# A minibinder against an Actinomycetota molybdopterin-binding protein

The starting design is a 91-residue minibinder that lays one strand alongside a strand of its target, a molybdopterin-binding protein from Actinomycetota, and rests a helix on the neighboring surface.

Target sequence: MPCFRIAEAARILGVSDDSLRRWAEAGKVELYRDDAGRKVVDGVELARVAREIVPAETALPMPRESARNHFPGIVVGVRRDPVMAQVEIQAGPHRVVSLLSAEAVDELGLEVGVAAIASVKATNVVVDLPEPWS

Starting binder: SETYRLTMIFRAEDGERYIIQAEAVIDERGRVTVVDGLLSRADRPGEPIDGRIVVVQFKAESLEDAVDMAVRLVRIFTGLPVRLLSVRLEQ

The predicted pose of the binder on its target:
Amino acid sequence: MPCFRIAEAARILGVSDDSLRRWAEAGKVELYRDDAGRKVVDGVELARVAREIVPAETALPMPRESARNHFPGIVVGVRRDPVMAQVEIQAGPHRVVSLLSAEAVDELGLEVGVAAIASVKATNVVVDLPEPWS
Amino acid sequence: SETYRLTMIFRAEDGERYIIQAEAVIDERGRVTVVDGLLSRADRPGEPIDGRIVVVQFKAESLEDAVDMAVRLVRIFTGLPVRLLSVRLEQ
């Protein structure tokens, strides 16, 4: 199971390091120590924190995006059939659902608790107008 | 290869309609790469569904295969039987 240092976990969740440390001190987040003695959170626990704690604790404002919409995230759900799949990712304040092939899920090793990069095209809520596509 | 705007409309068994708007890159052999796709409710195109941004991307062996894969994806997302209503390609 992947493990994340506090700073990396906080970046994935879109919260401050201090918030994550306070939650851990309050018993809301389980931490371990790695071989270097650093505090880490495992990916399954991080997925739980993303689903349960972050919404309850008021999310911080989204940092301004300077990279081309590549956000570290964590897989919080997977549903699939033999051919196609749905993977749900928390990437900072954004909840993203990716619909992709089952083969891609297998090749990338996607399961709950795995780190993944959500690539979301900047903006593009395109409201289609009444004219049809041609 | 050629790049198209791909629009597909679906109806789920509960009567709700969905739309996928994507780019389709079709190579010389007819293989299709669907990228930058977004699934939304058809009466609210481009908008998140229940607060979730739903993106679509996959590779298919043909346009027909791509349509079949898209129907499967909407069935997985909705948890309901889904049928295709229309497909449009625009260059």

Binder residues I53, V55 and Q57 make backbone hydrogen bonds along the target's R95, V97 and L99. The binder's helix, from M69 to F77, covers a largely nonpolar patch around target M84 and L99. Salt bridges join binder R72 to target D81 and binder D36 to target K121.

None of these binders has been made or tested; all structures and binding effects are predictions. Each round alters the best design so far, called the template.

## The pairing strand and its approach loop

Round 1 swaps R to A at position 52, and the design is predicted to bind better. The arginine lay against target R95 and V97; alanine touches only R95, and binder D50 gains a backbone hydrogen bond to that residue. Removing a positive charge beside another plausibly helps. This becomes the template.

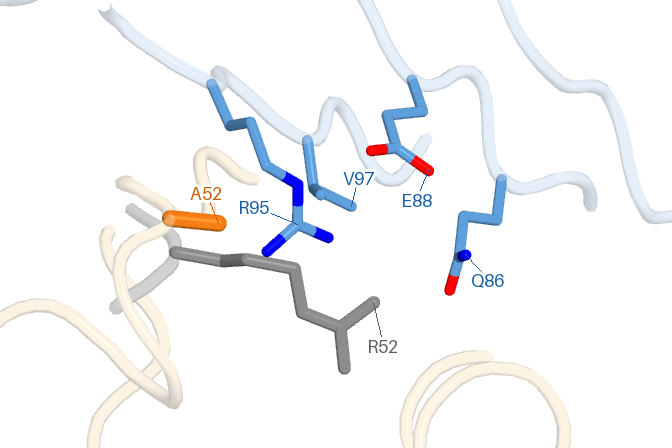
R to A at position 52, with the old side chain gray, the new one orange, and target residues including R95 and V97 blue. Here and below, any dashes link polar atoms that lie close in one sampled model; only those that persist from model to model count as bonds in the text.

Round 2 combines V to T at position 55 with L to V at position 84. Predicted binding is better, and both swaps carry forward. Threonine gives up valine's packing against target S98 and V120 but keeps the strand pairing and hydrogen-bonds to the backbone of target V97. Binder Q57 gains hydrogen bonds to target S98 and the L99 backbone. Binder position 84 has no lasting target contact, making threonine the likelier, though unproven, contributor.

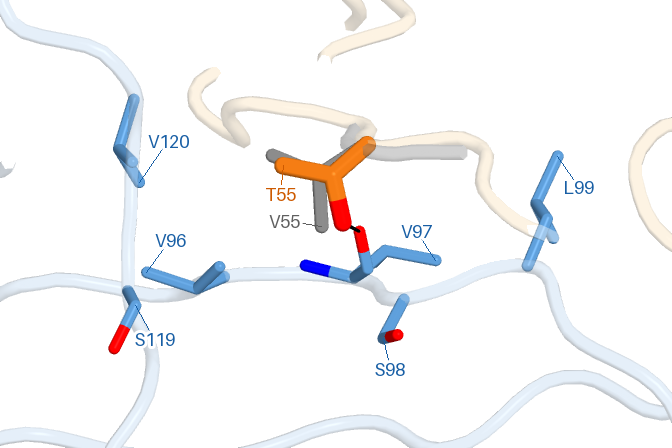
V to T at position 55, beside target V97, S98 and V120.

In round 3, D to V at position 50 is predicted to bind about the same. The backbone hydrogen bond to target R95 disappears, as does binder F77's contact with target V97, suggesting that neither is essential. The template stays.

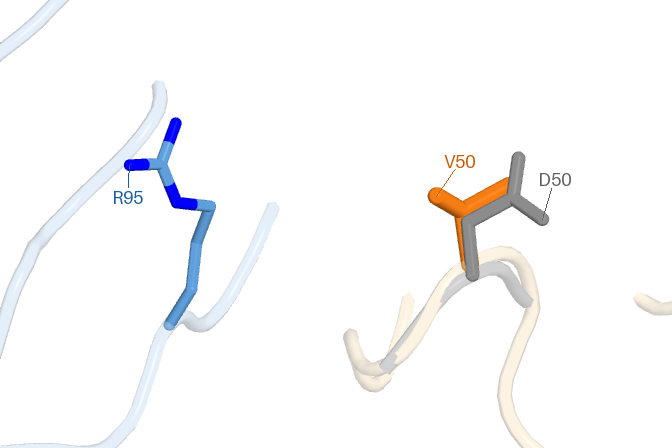
D to V at position 50, near target R95.

## The neighboring strand and the helix face

With L to D at position 39, round 4 is predicted to bind far worse. Leucine rested on target L99, whereas the variant cannot be placed reliably on the target. Burying a charge against that nonpolar side chain is probably costly.

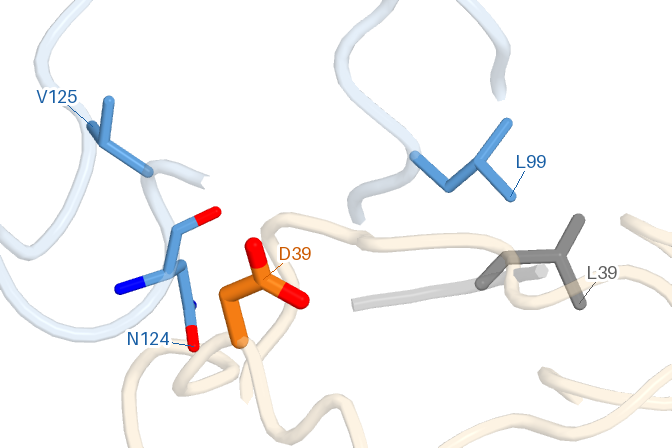
L to D at position 39, overlaid on the earlier pose near target L99 and N124.

Round 5 pairs L to F at position 38 with R to N at position 72, and predicted binding is far worse. Binder L38 touched target N124, while R72 bridged to target D81 and lay against V83 and M84. No dependable arrangement emerges for the variant, so either the added bulk or the lost charge could be responsible.

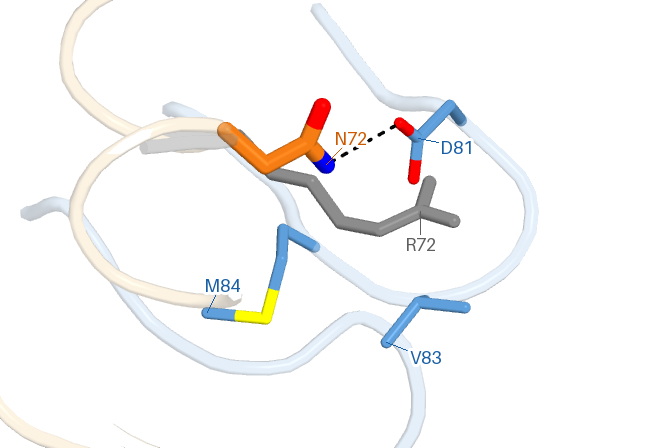
R to N at position 72, with target D81, V83 and M84.

Round 6 brings Q to N at position 57 and F to S at position 77, leaving predicted binding about level and the template unchanged. The shorter asparagine retains only the backbone pairing with target L99. Serine loses the ring's contact with target V97 but touches L99 and hydrogen-bonds to Q86 and, through its backbone, R79. Gains and losses may cancel.

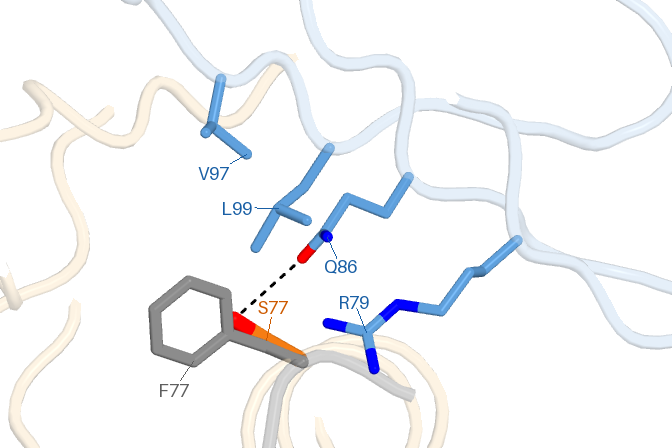
F to S at position 77, among target R79, Q86, V97 and L99.

The round 7 design, L to V at position 73 plus I to E at position 76, is predicted to bind far worse. Valine still meets target M84 and L99, but glutamate abandons isoleucine's seat on target R79, R80, D81 and M84 and only grazes Q86. Binder L39 also leaves target L99. Lost nonpolar packing at 76 is a likely cause, though the swaps are not separated.

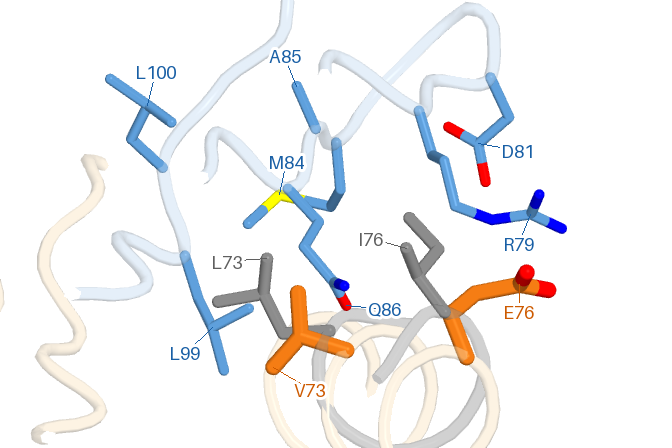
I to E at position 76 and L to V at position 73, near target R79, M84 and L99.

Round 8 makes D to E at position 50 and Q to M at position 57; the result is predicted to bind worse. Glutamate merely brushes target R95. Methionine preserves the strand pairing but lacks the amide that bonded to target S98 and the L99 backbone. Similar losses were tolerated in rounds 3 and 6, so the contacts explain this only partly.

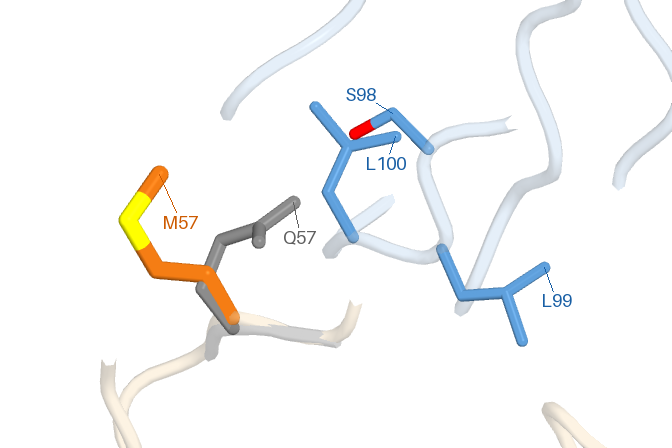
Q to M at position 57, alongside target S98, L99 and L100.

For round 9, L to V at position 39 and V to F at position 54 give worse predicted binding. The shortened residue 39 scarcely reaches target L99. Phenylalanine keeps position 54's contacts with target V97 and L99, but binder F77 loses V97, perhaps crowded out by the new ring.

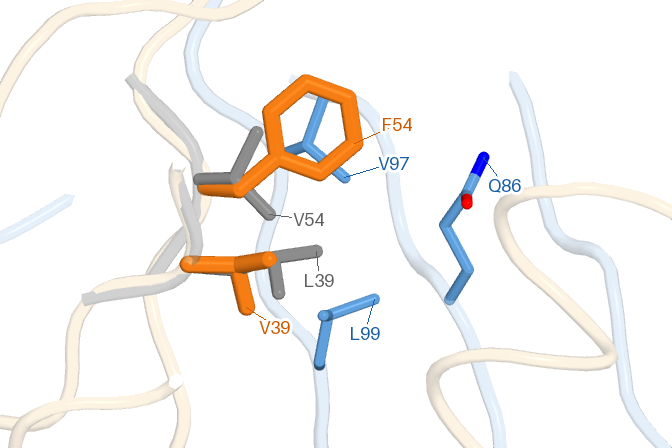
V to F at position 54 and L to V at position 39, by target V97 and L99.

## The helix over target M84

Round 10 changes L to M at position 73 and is predicted to bind worse. Methionine keeps leucine's contacts with target M84 and L99 and extends to L100. Reaching more of the target need not help: the longer, more flexible chain may fit this space less comfortably.

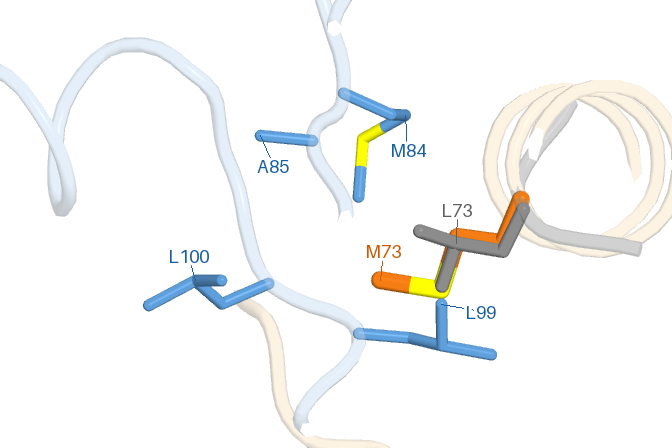
L to M at position 73, with target M84, L99 and L100.

In round 11, M to V at position 69 accompanies R to M at position 72, and the design is predicted to bind far worse. Valine keeps target M84 but loses V83; methionine at 72 touches both but cannot form the salt bridge to target D81. Binder L39, F58 and I76 shed packing, and binder E47 approaches the like-charged target D128. The missing bridge is plausibly one part of a wider disturbance.

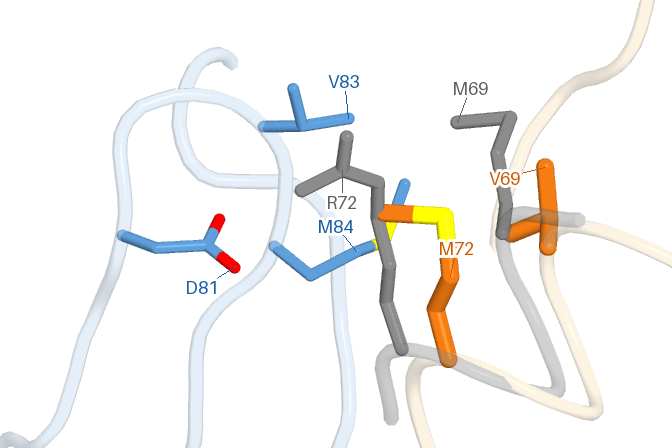
R to M at position 72 and M to V at position 69, near target D81, V83 and M84.

Round 12 introduces L to Y at position 73 and F to Q at position 77. Predicted binding is far worse. Tyrosine adds hydrogen bonds to the target backbone at L100 and S101, and glutamine trades packing on target V97 for a bond to Q86. However, binder L39, F58 and M69 lose contacts, and E47 again nears target D128. The new bonds apparently cannot repay the disrupted packing.

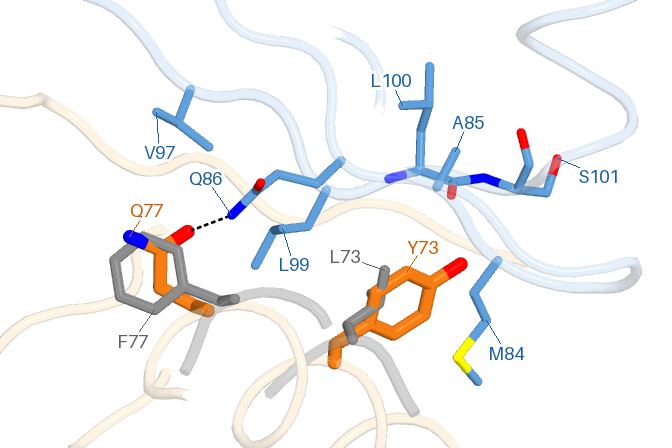
L to Y at position 73 and F to Q at position 77, among target M84, Q86, L100 and S101.

Round 13, L to F at position 73, is predicted to bind far worse. The ring reaches target L100 as well as M84 and L99, while binder L39, F58 and M69 lose the same contacts as in round 12. A lone swap reproducing that pattern suggests that bulk here wedges the surfaces apart.

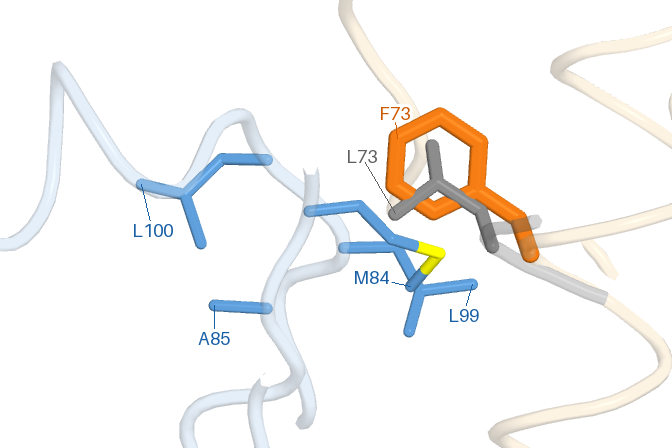
L to F at position 73, beside target M84, L99 and L100.

After I to V at position 76 in round 14, the design is predicted to bind far worse. Valine holds on to target R79 but no longer reaches R80, D81 or M84. It is only one carbon smaller, so filling this site closely appears important.

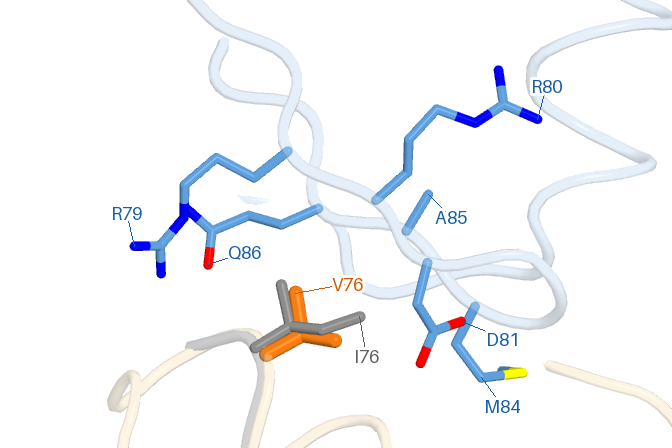
I to V at position 76, with target R79, R80, D81 and M84.

## The strand near target V120

Round 15 swaps T to H at position 55, making predicted binding far worse. The backbone pairing survives, but threonine's extra bond to target V97 goes, along with binder Q57's side-chain bonds and F77's packing on V97. Histidine is probably too large to take the hydroxyl's place.

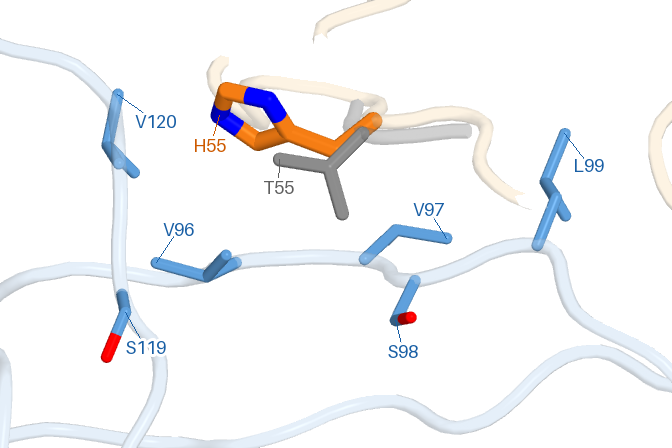
T to H at position 55, near target V97, S98 and V120.

With I to G at position 53, round 16 is predicted to bind far worse. Glycine stays paired with target V97 but loses the backbone bond to R95 and the packing against V120. Removing a branched side chain likely both empties that space and loosens the strand.

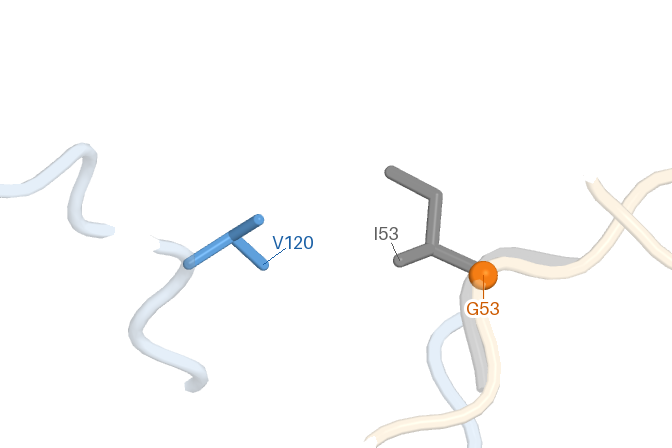
I to G at position 53, facing target V120.

## The loops and the helix

Round 17 combines D to P at position 36 with I to V at position 76, and predicted binding is far worse. In the template, D36 forms a salt bridge with target R68, touches K121 and bonds through its backbone to N124. Proline lacks both the charge and a backbone NH. The variant finds no trustworthy placement, but valine at 76 was already damaging alone, so proline's share is unknown.

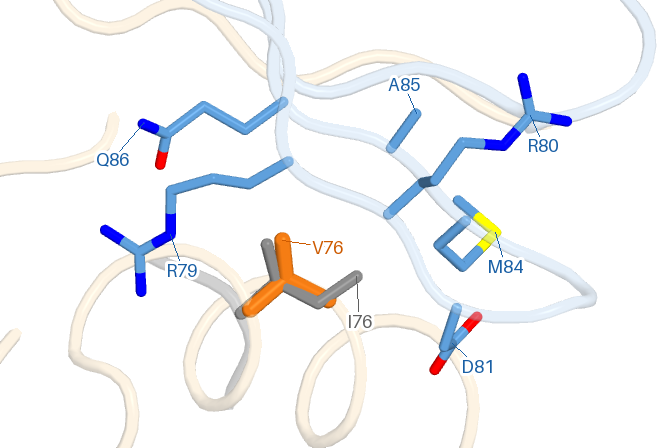
I to V at position 76, near target R79, D81 and M84.

Round 18 joins A to P at position 42 with L to A at position 73. The design is predicted to bind better and becomes the template. Alanine at 73 keeps target L99 and releases M84, while binder L39 also loses L99. Position 42 makes no persistent target contact before or after. These contacts do not explain the gain; alanine might let the helix settle, or proline might stiffen its loop.

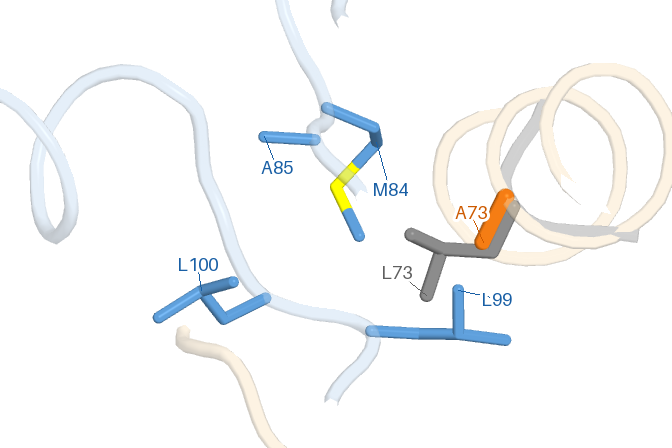
L to A at position 73, with target M84 and L99.

## The whole interface

The round 18 design is the best overall and is predicted to bind far better than the start. It carries P42, A52, T55, A73 and V84.

Final binder: SETYRLTMIFRAEDGERYIIQAEAVIDERGRVTVVDGLLSRPDRPGEPIDGAIVTVQFKAESLEDAVDMAVRAVRIFTGLPVRVLSVRLEQ

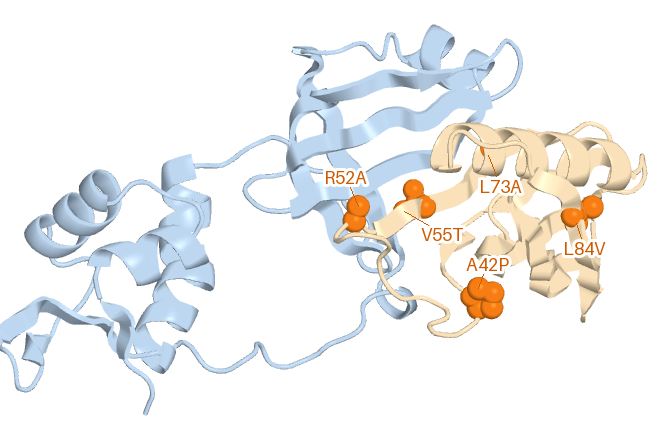
The final complex, with the target pale blue, the binder pale orange and the changed side chains as orange spheres.

The predictions favor a binder strand paired with target V97 through L99, with isoleucine at 53, compact valine at 54 and hydrogen-bonding threonine at 55. Glutamine at 57 adds polar contacts, and alanine is preferred to arginine at 52. On the binder's helix, they favor isoleucine at 76 and a small nonpolar residue at 73, though alanine appears there only alongside P42. Paired swaps support keeping M69 and the positive R72 opposite target D81. Binder positions 50 and 77 seem more forgiving.

The predictions argue against a negative charge at binder position 39, rings at 55 or 73, glycine at 53 and a shortened side chain at 76.